A binder at this site has to cover exposed isoleucine and leucine side chains while meeting the charges around them: a row of glutamates along a helix, and lysines on the neighbouring strands. The target is a bacterial DUF2188 domain-containing protein, and the binder is an antibody Fv.

Target sequence: MGKNQHVVPHNGKWAVRGEGNERVTKITLTQKEAIEIAEEIARHQKSNTKIHGKDGKIRAGNCYSHTEPHKN

Starting design: VH: EVQLVESGGGLVQPGGSLRLSCAASGFDMIYETMHWVRQAPGKGLEWVARIRTLSGRARYADSVKGRFTISADTSKNTAYLQMNSLRAEDTAVYYCARFDLYDEDDDKLNIYWGQGTLVTVSS VL: DIQMTQSPSSLSASVGDRVTITCRASQDISYGDYQVLAWYQQKPGKAPKLLIYWASRLQSGVPSRFSGSGSGTDFTLTISSLQPEDFATYYCQQFLSTRWTFGQGTKVEIK

Predicted starting complex, target first:
């Protein structure tokens, strides 16, 4: 099972970061693009996504692990 | 050093097929979006297609939809453009390209273009 | 898709002239504080060369006579004092969407 994938605000843009990593995996201009990339990684690795709002709070996510399914 | 190298161009008859390759070095394309852009002789730049390399999710310009297929093999760090049912208006230099939003300075942007590969569709 | 319209399609100017090229997007291409527009220079037989990104930020190594301005839907590339090496075709591009679109190009010829 891979690391959960966070979508976080990043200096006026957006980033995808694996949970616990210090470095981001990918920077994107838009949140939509970051979410798409995070979902693809999480689906590939059978982990979850955690989507942060601009305030830093987690506002959404999807589960691709076997622990508990989320609505897609 | 980041490089993109296109190959597979050539002369083909209308209705024919070609597969273009874009070999990348200096970065891992697994999390990238890769693009194809073409330019007909004496004409402007036209976006053709893009792909998310991990998932294979693709988008196409209307002018090529249904005839062209973009793909990627991340193990070979290579993107492809399969061109079927070629027409004279598909004659162009085909470039692959990638924007990179640089992490050390989030406002900096690098763009990488290949050298281009010529596709000529002619009877 | 976001349509990009350049004007003029071509121009002739003398060395030392101030040259202005405009680009209009069919819809607002901003994202936050970013104007998501690039300008390219292309010489025959070569790939496009990035001049300006974020509408106004000069790419490293590009001469300071080049500048970009504009916001929302209306953008301008200016060459303050045209040089012989500036003979080329110039393109604007929006990259707000991953479905990129380019202006038709502006060919600049030296008289």
């Amino acid at each position: 099972m891979g690391k959960n994938q966070h979508v976080v605000p990043h200096n006026g843009k957006w980033a995808v970061r694996g949970e616990g990593n210090e470095r981001v995996t990918k920077i994107t201009l838009t949140q939509k693009e970051a979410i798409e990339i995070a979902e693809e990684i999480a689906r590939h690795q059978k982990s979850n996504t955690k989507i942060h709002g601009k305030d830093g709070k987690i506002r959404a996510g999807n589960c691709y692990s076997h622990t508990e399914p989320h609505k897609n | 050093e980041v490089q993109l190298v296109e190959s597979g161009g050539g002369l083909v008859q209308p209705g024919g097929s070609l597969r273009l390759s874009c070999a990348a070095s200096g970065f891992d394309m697994i999390y990238e979006t890769m693009h194809w852009v073409r330019q007909a002789p004496g004409k402007g730049l036209e976006w053709v297609a893009r792909i998310r390399t991990l998932s294979g999710r693709a988008r196409y310009a209307d002018s090529v939809k249904g005839r062209f297929t973009i793909s990627a093999d991340t193990s070979k760090n290579t993107a492809y453009l399969q061109m079927n049912s070629l027409r004279a208006e598909d004659t162009a230099v085909y470039y692959c390209a990638r924007f990179d939003l640089y992490d050390e300075d989030d406002d900096k942007l690098n763009i990488y273009w290949g050298q281009g590969t010529l596709v000529t569709v002619s009877s | 898709d976001i349509q990009m319209t350049q004007s003029p399609s071509s121009l002739s100017a003398s060395v030392g002239d101030r040259v202005t090229i405009t680009c209009r997007a069919s819809q607002d291409i901003s994202y936050g504080d970013y104007q998501v527009l690039a300008w390219y220079q292309q010489k025959p037989g070569k790939a496009p060369k990035l001049l300006i990104y974020w509408a106004s930020r000069l790419q490293s190594g590009v001469p300071s006579r080049f500048s970009g301005s504009g916001s929302g839907t209306d953008f301008t590339l200016t060459i303050s004092s045209l040089q012989p090496e500036d003979f080329a075709t110039y393109y604007c591009q929006q990259f707000l969407s991953t479905r990129w679109t380019f202006g038709q190009g502006t060919k600049v010829e030296i008289k």

All structures and effects described here come from a prediction model, and real binding may differ. Numbering is sequential along each chain and follows no antibody scheme. Each mutant is built on and compared with the reference, the best design so far, which is at first the starting design.

## Mutant 1: heavy-chain T53P

Heavy-chain T53 lies in CDR-H2 and has no stable contact with the target. Proline here is predicted to strengthen binding, and the mutant becomes the reference.

The proline makes no stable contact either, and heavy-chain D106 loses its contacts with target N11 and K13, so the contacts do not explain the gain. Proline restricts the backbone and may steady the loop facing the target helix.

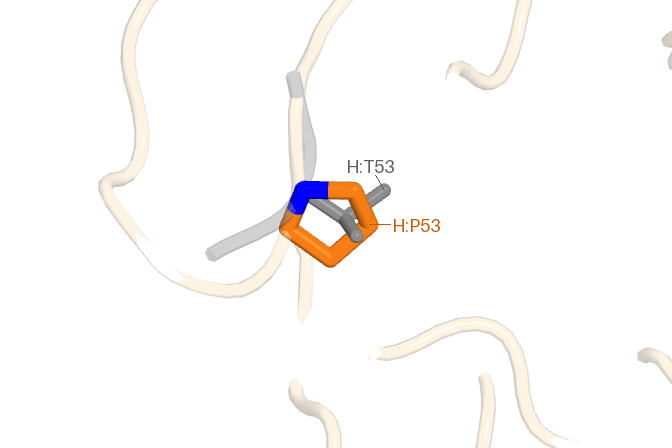
Heavy-chain T53P, with the old side chain in gray and the new in orange; target residues, blue in these close-ups, are too distant to appear here. In every panel, a dashed line is a polar contact in that particular model; a bond that most other predictions lack is treated as absent in the text.

## Mutant 2: light-chain Y34F

Light-chain Y34, in CDR-L1, hydrogen-bonds to target K13 and rests against K13 and L29. Removing its hydroxyl leaves predicted binding about the same, and the reference stands.

Phenylalanine lies against target G12, K13 and L29 without the hydrogen bond, while heavy-chain R57 gains packing and a salt bridge with target E36. The hydroxyl seems dispensable, although the new bridge could mask a cost.

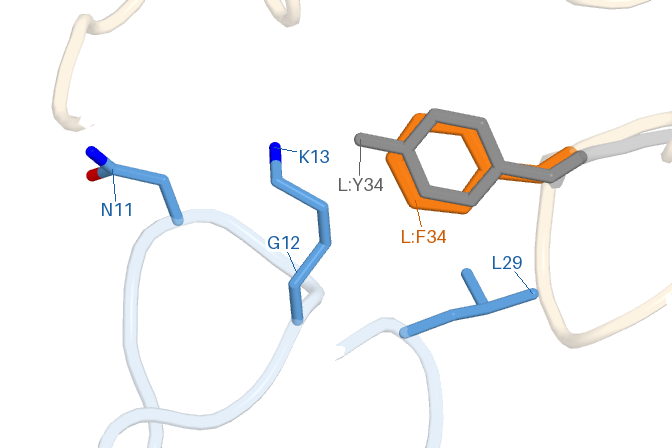
Light-chain Y34F beside target N11, G12, K13 and L29.

## Mutant 3: light-chain Y31D

Light-chain Y31, also in CDR-L1, covers target L29 and T30 and hydrogen-bonds to W14 and the backbone of Q31. Aspartate brings a large predicted loss and is not kept.

The model cannot place the new residue with confidence. A short, charged side chain is probably a poor substitute for a ring over this partly nonpolar surface.

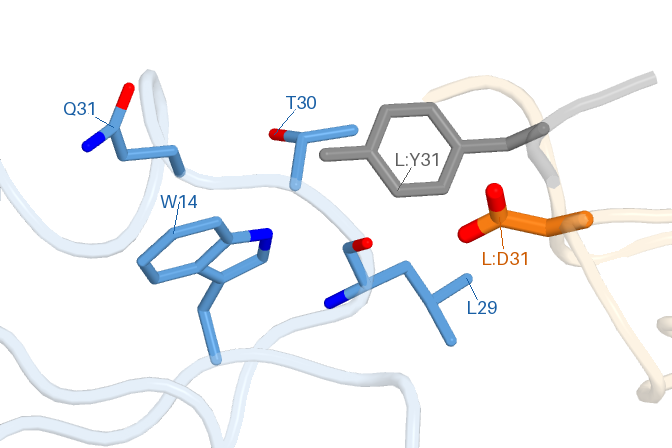
Light-chain Y31D with target W14, L29, T30 and Q31.

## Mutant 4: heavy-chain F99L

Heavy-chain F99, in CDR-H3, only grazes target K26. The leucine mutant is a much better predicted binder and takes over as the reference.

Leucine grazes K26 just as lightly, and a hydrogen bond appears between heavy-chain D105 and target N11. The residue's own contacts do not account for so large a gain. A smaller side chain may let CDR-H3 settle more favorably against the target.

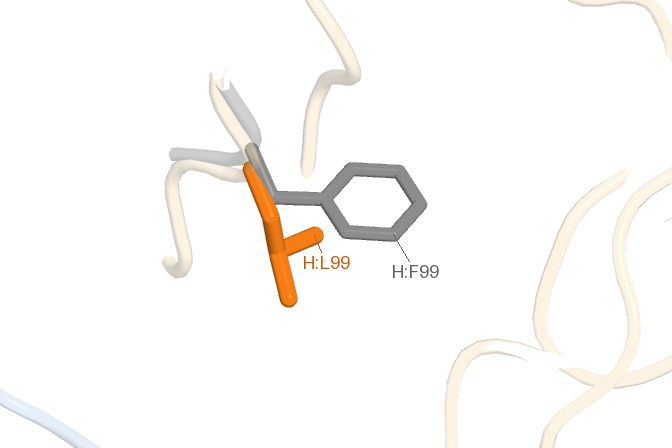
Heavy-chain F99L, with no target residue near enough to draw.

## Mutant 5: heavy-chain L101F

From CDR-H3, heavy-chain L101 packs against target I27, T28 and L29. Phenylalanine makes little difference to predicted binding, so the reference is unchanged.

The ring keeps these contacts and also reaches target K13. Either hydrophobic side chain appears to cover the patch adequately, and the extra reach brings no clear benefit.

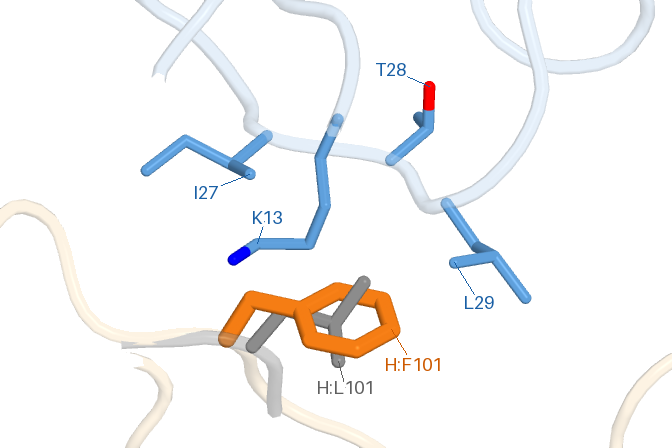
Heavy-chain L101F against target K13, I27, T28 and L29.

## Mutant 6: heavy-chain D105G + D107E + light-chain L96F

In CDR-H3, heavy-chain D105 hydrogen-bonds to target N11, and heavy-chain D107 forms a salt bridge with target K13. Light-chain L96, in CDR-L3, brushes target L29 and T30. Together the edits are predicted to weaken binding greatly, and all are dropped.

The glycine scarcely reaches N11, and neither the glutamate nor the phenylalanine holds a contact. Light-chain Y31 also loses its hydrogen bond to the target Q31 backbone. The lost polar contacts are a plausible cause, but no single edit can be blamed. In this combination, keeping the negative charge at heavy-chain 107 does not keep the salt bridge.

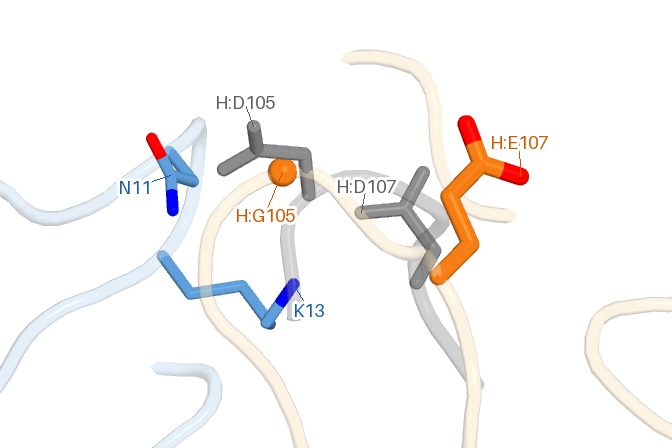
Heavy-chain D105G + D107E near target N11 and K13.

## Mutant 7: heavy-chain R57L

In the reference, heavy-chain R57 of CDR-H2 makes only glancing contact with target E36 and E40. Leucine gives a poorer predicted binder, and arginine stays.

The leucine retains just a faint contact with E40. Because charges attract at a distance, arginine probably helps beside this acidic helix even without a steady salt bridge.

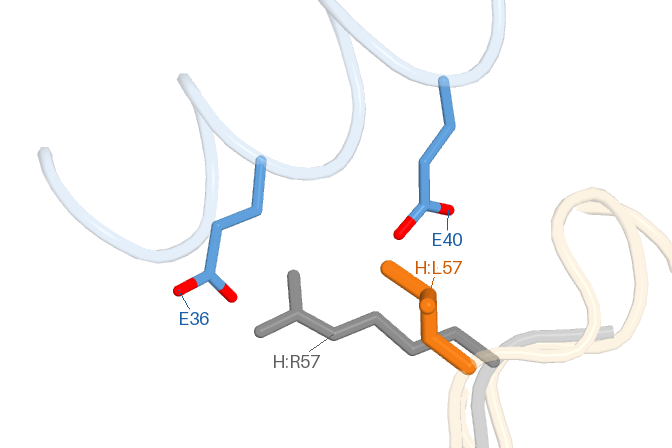
Heavy-chain R57L opposite target E36 and E40.

## Mutant 8: light-chain Y31D

This edit is now made on the reference carrying heavy-chain F99L, where light-chain Y31 lies on target L29 and T30 and hydrogen-bonds to the Q31 backbone. The predicted loss is again large, and the tyrosine is retained.

As before, the aspartate has no reliable modelled position. The tyrosine lacks its bond to target W14 in this reference, which suggests that the penalty does not depend on losing that bond.

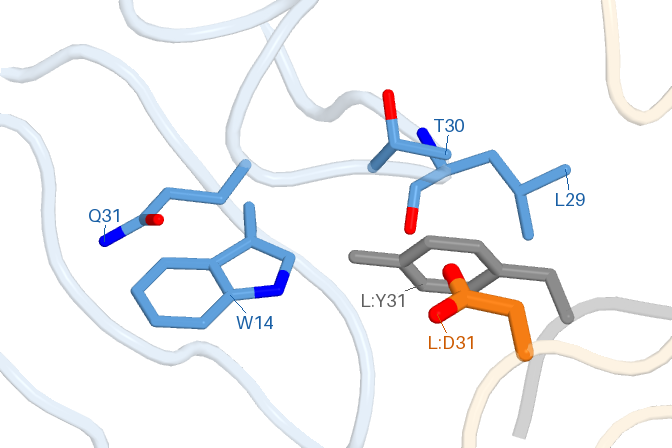
Light-chain Y31D among target W14, L29, T30 and Q31.

## Mutant 9: heavy-chain L101F + E104D + light-chain R57K

Heavy-chain L101 covers target I27, T28 and L29, and heavy-chain E104, also in CDR-H3, skims target N11. Light-chain R57, in CDR-L2, has no lasting target contact. The combination yields a predicted gain, and all three edits enter the reference.

The phenylalanine adds contact with target K13, the aspartate makes a backbone hydrogen bond with N11, and the lysine holds no contact. Salt bridges also form from heavy-chain R52 to target E33 and from heavy-chain D100 to target K26. Since L101F alone is neutral on the same background, the gain probably needs at least one of the other edits, but their shares cannot be separated.

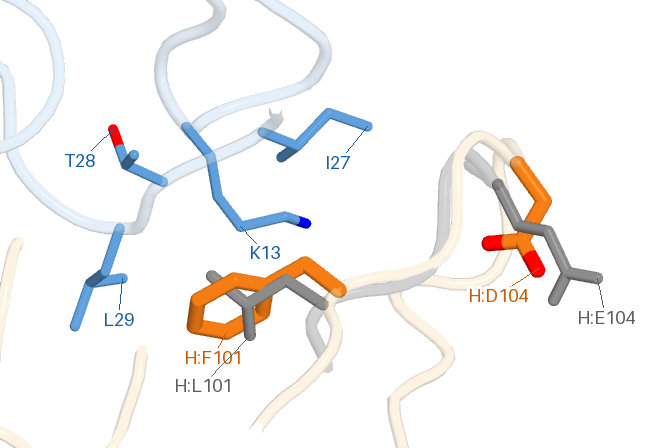
Heavy-chain L101F + E104D with target K13, I27, T28 and L29.

## Mutant 10: light-chain Y34F

Light-chain Y34 now hydrogen-bonds to target K13 and the N11 backbone, and sits against G12, K13 and L29. With phenylalanine, predicted binding is essentially unchanged, and the reference keeps tyrosine.

The ring still meets G12 and K13 but gives up the hydrogen bonds and L29, while light-chain W54 gains contact with target K13. Hydrogen bonds near solvent often add little because water can replace them, which would fit both tests of this edit.

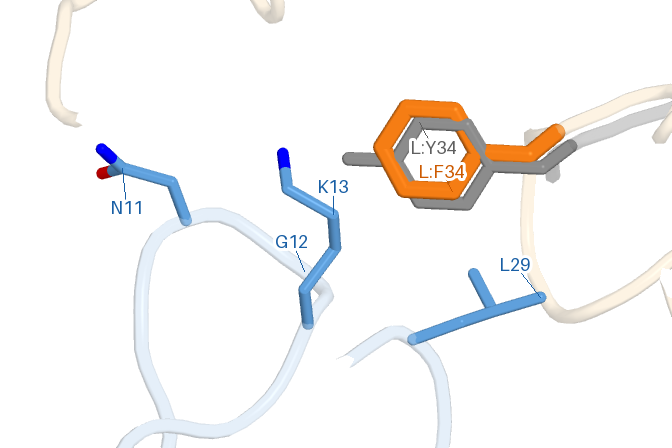
Light-chain Y34F next to target N11, G12, K13 and L29.

## Mutant 11: heavy-chain S55D

Heavy-chain S55, in CDR-H2, touches target E40 and hydrogen-bonds to it. Aspartate is predicted to weaken binding sharply and is discarded.

The edit sets one carboxylate against another. Heavy-chain R52 also loses its salt bridges to target E33 and E40 and its packing on E40, although heavy-chain L54 picks up target I37. Charge repulsion likely unsettles the wider network along the helix.

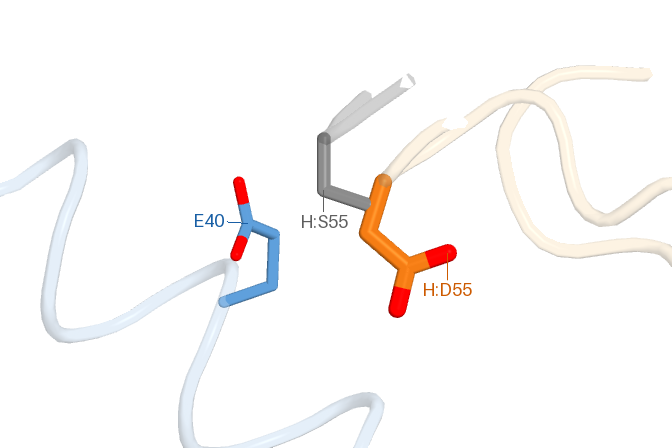
Heavy-chain S55D beside target E40.

## Mutant 12: heavy-chain K108R

Heavy-chain K108 is a CDR-H3 residue with no persistent target contact. Arginine brings neither a predicted gain nor a loss and is not adopted.

It does not engage the target either, so a swap that preserves charge presumably has little to act on.

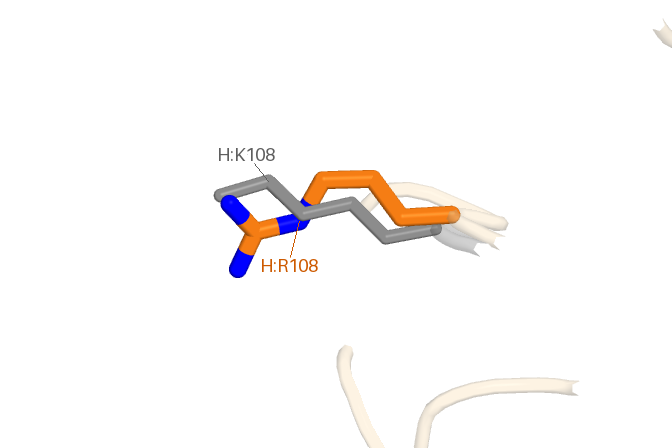
Heavy-chain K108R, with no target residue within drawing distance.

## Mutant 13: heavy-chain R52H

Heavy-chain R52, in CDR-H2, forms salt bridges with target E33, E36 and E40 and leans on I37 and E40. The histidine mutant is about as good a predicted binder, and the reference remains as it is.

Histidine hydrogen-bonds to E33 and E40 and still packs against E40, while heavy-chain R50 takes up a salt bridge with target E36. Target K26 loses both its bridge to heavy-chain D100 and its closeness to the like-charged heavy-chain R98. These changes may balance out, with a neighbouring arginine supplying the missing charge.

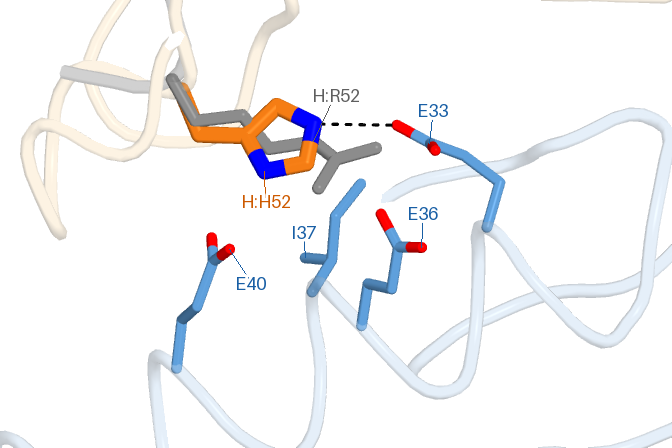
Heavy-chain R52H facing target E33, E36, I37 and E40.

## Mutant 14: light-chain Y31H

In the current reference, light-chain Y31 rests on target L29 and T30 without hydrogen bonds. Predicted binding holds level with histidine, and the edit is not carried forward.

Histidine covers the same residues. Taken with the aspartate results, this suggests that the position needs a flat ring for packing more than it needs tyrosine itself.

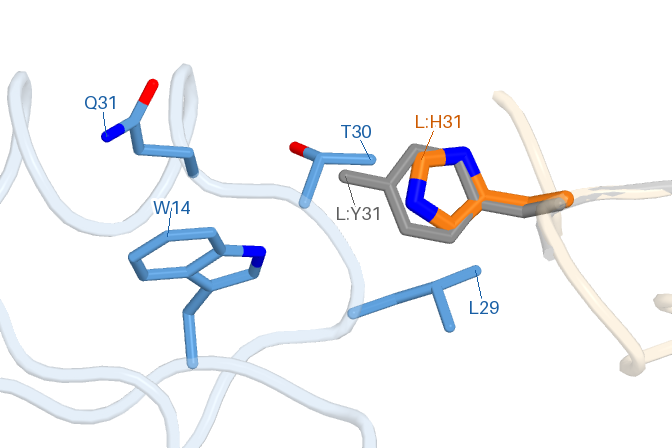
Light-chain Y31H with target W14, L29, T30 and Q31.

## Mutant 15: heavy-chain L54P

Heavy-chain L54, in CDR-H2, lies along the target helix at E40, I41 and H44. Proline makes a much poorer predicted binder, so leucine stays.

Proline touches E40 and H44 but misses I41. Heavy-chain R52 gains packing on target E36 while losing its hold on I37 and E40, including the E40 salt bridge. Both the lost hydrophobic contact and a loop distorted by consecutive prolines may contribute.

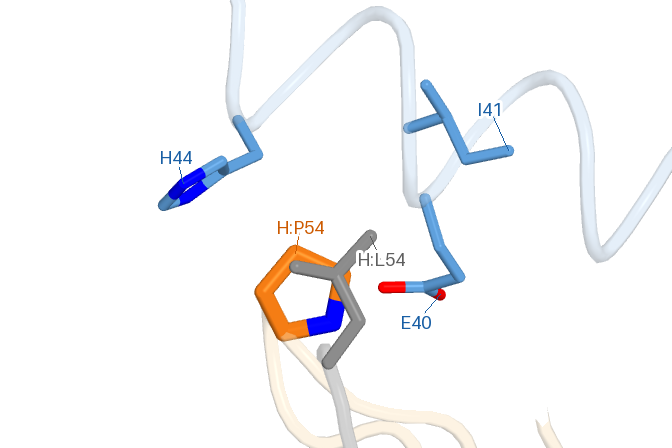
Heavy-chain L54P against target E40, I41 and H44.

## Mutant 16: heavy-chain Y31F

Heavy-chain Y31, in CDR-H1, contacts target T25 and I41. Phenylalanine has no appreciable effect on predicted binding, and the reference is kept.

The new ring meets the same residues, so the hydroxyl appears to add little.

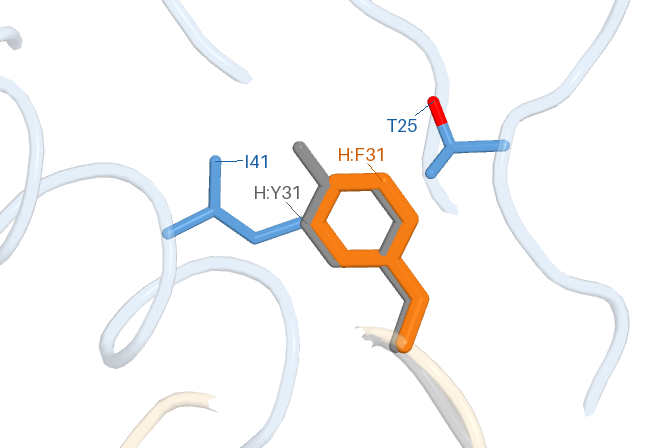
Heavy-chain Y31F near target T25 and I41.

## The resulting design and what the target favors

The best design is mutant 9, which carries heavy-chain T53P + F99L + L101F + E104D + light-chain R57K. It is a much better predicted binder than the starting design, and its interface is modelled with confidence.

Final design: VH: EVQLVESGGGLVQPGGSLRLSCAASGFDMIYETMHWVRQAPGKGLEWVARIRPLSGRARYADSVKGRFTISADTSKNTAYLQMNSLRAEDTAVYYCARLDFYDDDDDKLNIYWGQGTLVTVSS VL: DIQMTQSPSSLSASVGDRVTITCRASQDISYGDYQVLAWYQQKPGKAPKLLIYWASKLQSGVPSRFSGSGSGTDFTLTISSLQPEDFATYYCQQFLSTRWTFGQGTKVEIK

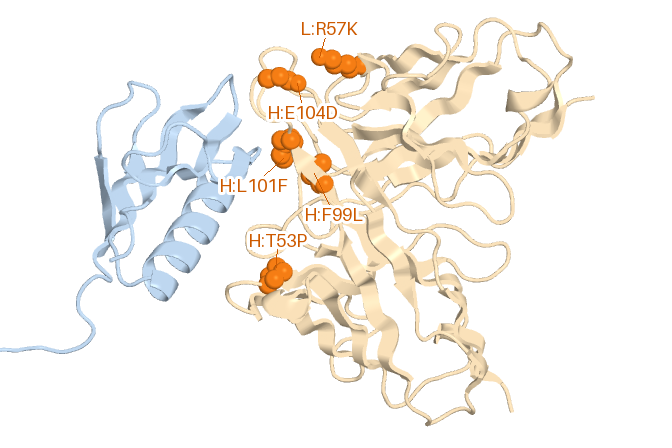
The whole final complex, with the target in pale blue, the binder in pale orange and the side chains that differ from the start as orange spheres.

Along the target's acidic helix, the predictions favor positive charge and hydrogen-bond donors. Heavy-chain R52, S55 and R57 meet the row of target E33, E36 and E40, and histidine is tolerated at heavy-chain 52. Target I41 suits hydrophobic cover from heavy-chain L54 and an aromatic ring at heavy-chain 31.

Over target I27 to T30, they favor leucine or phenylalanine at heavy-chain 101 and a ring at light-chain 31. Light-chain Y34, V36 and W54 add packing around target L29. The polar rim is met by acidic residues: heavy-chain E32 and D100 pair with target K26, and heavy-chain D103, D104 and D107 engage target H10, N11 and K13, respectively. Positions with little direct contact matter too, since heavy-chain P53 and L99 each give a predicted gain, possibly by shaping their loops.

The predictions argue against aspartate at heavy-chain 55 or light-chain 31, proline at heavy-chain 54, and leucine in place of heavy-chain R57. They also call for caution in altering heavy-chain D105 and D107, although that evidence comes only from a combined mutant.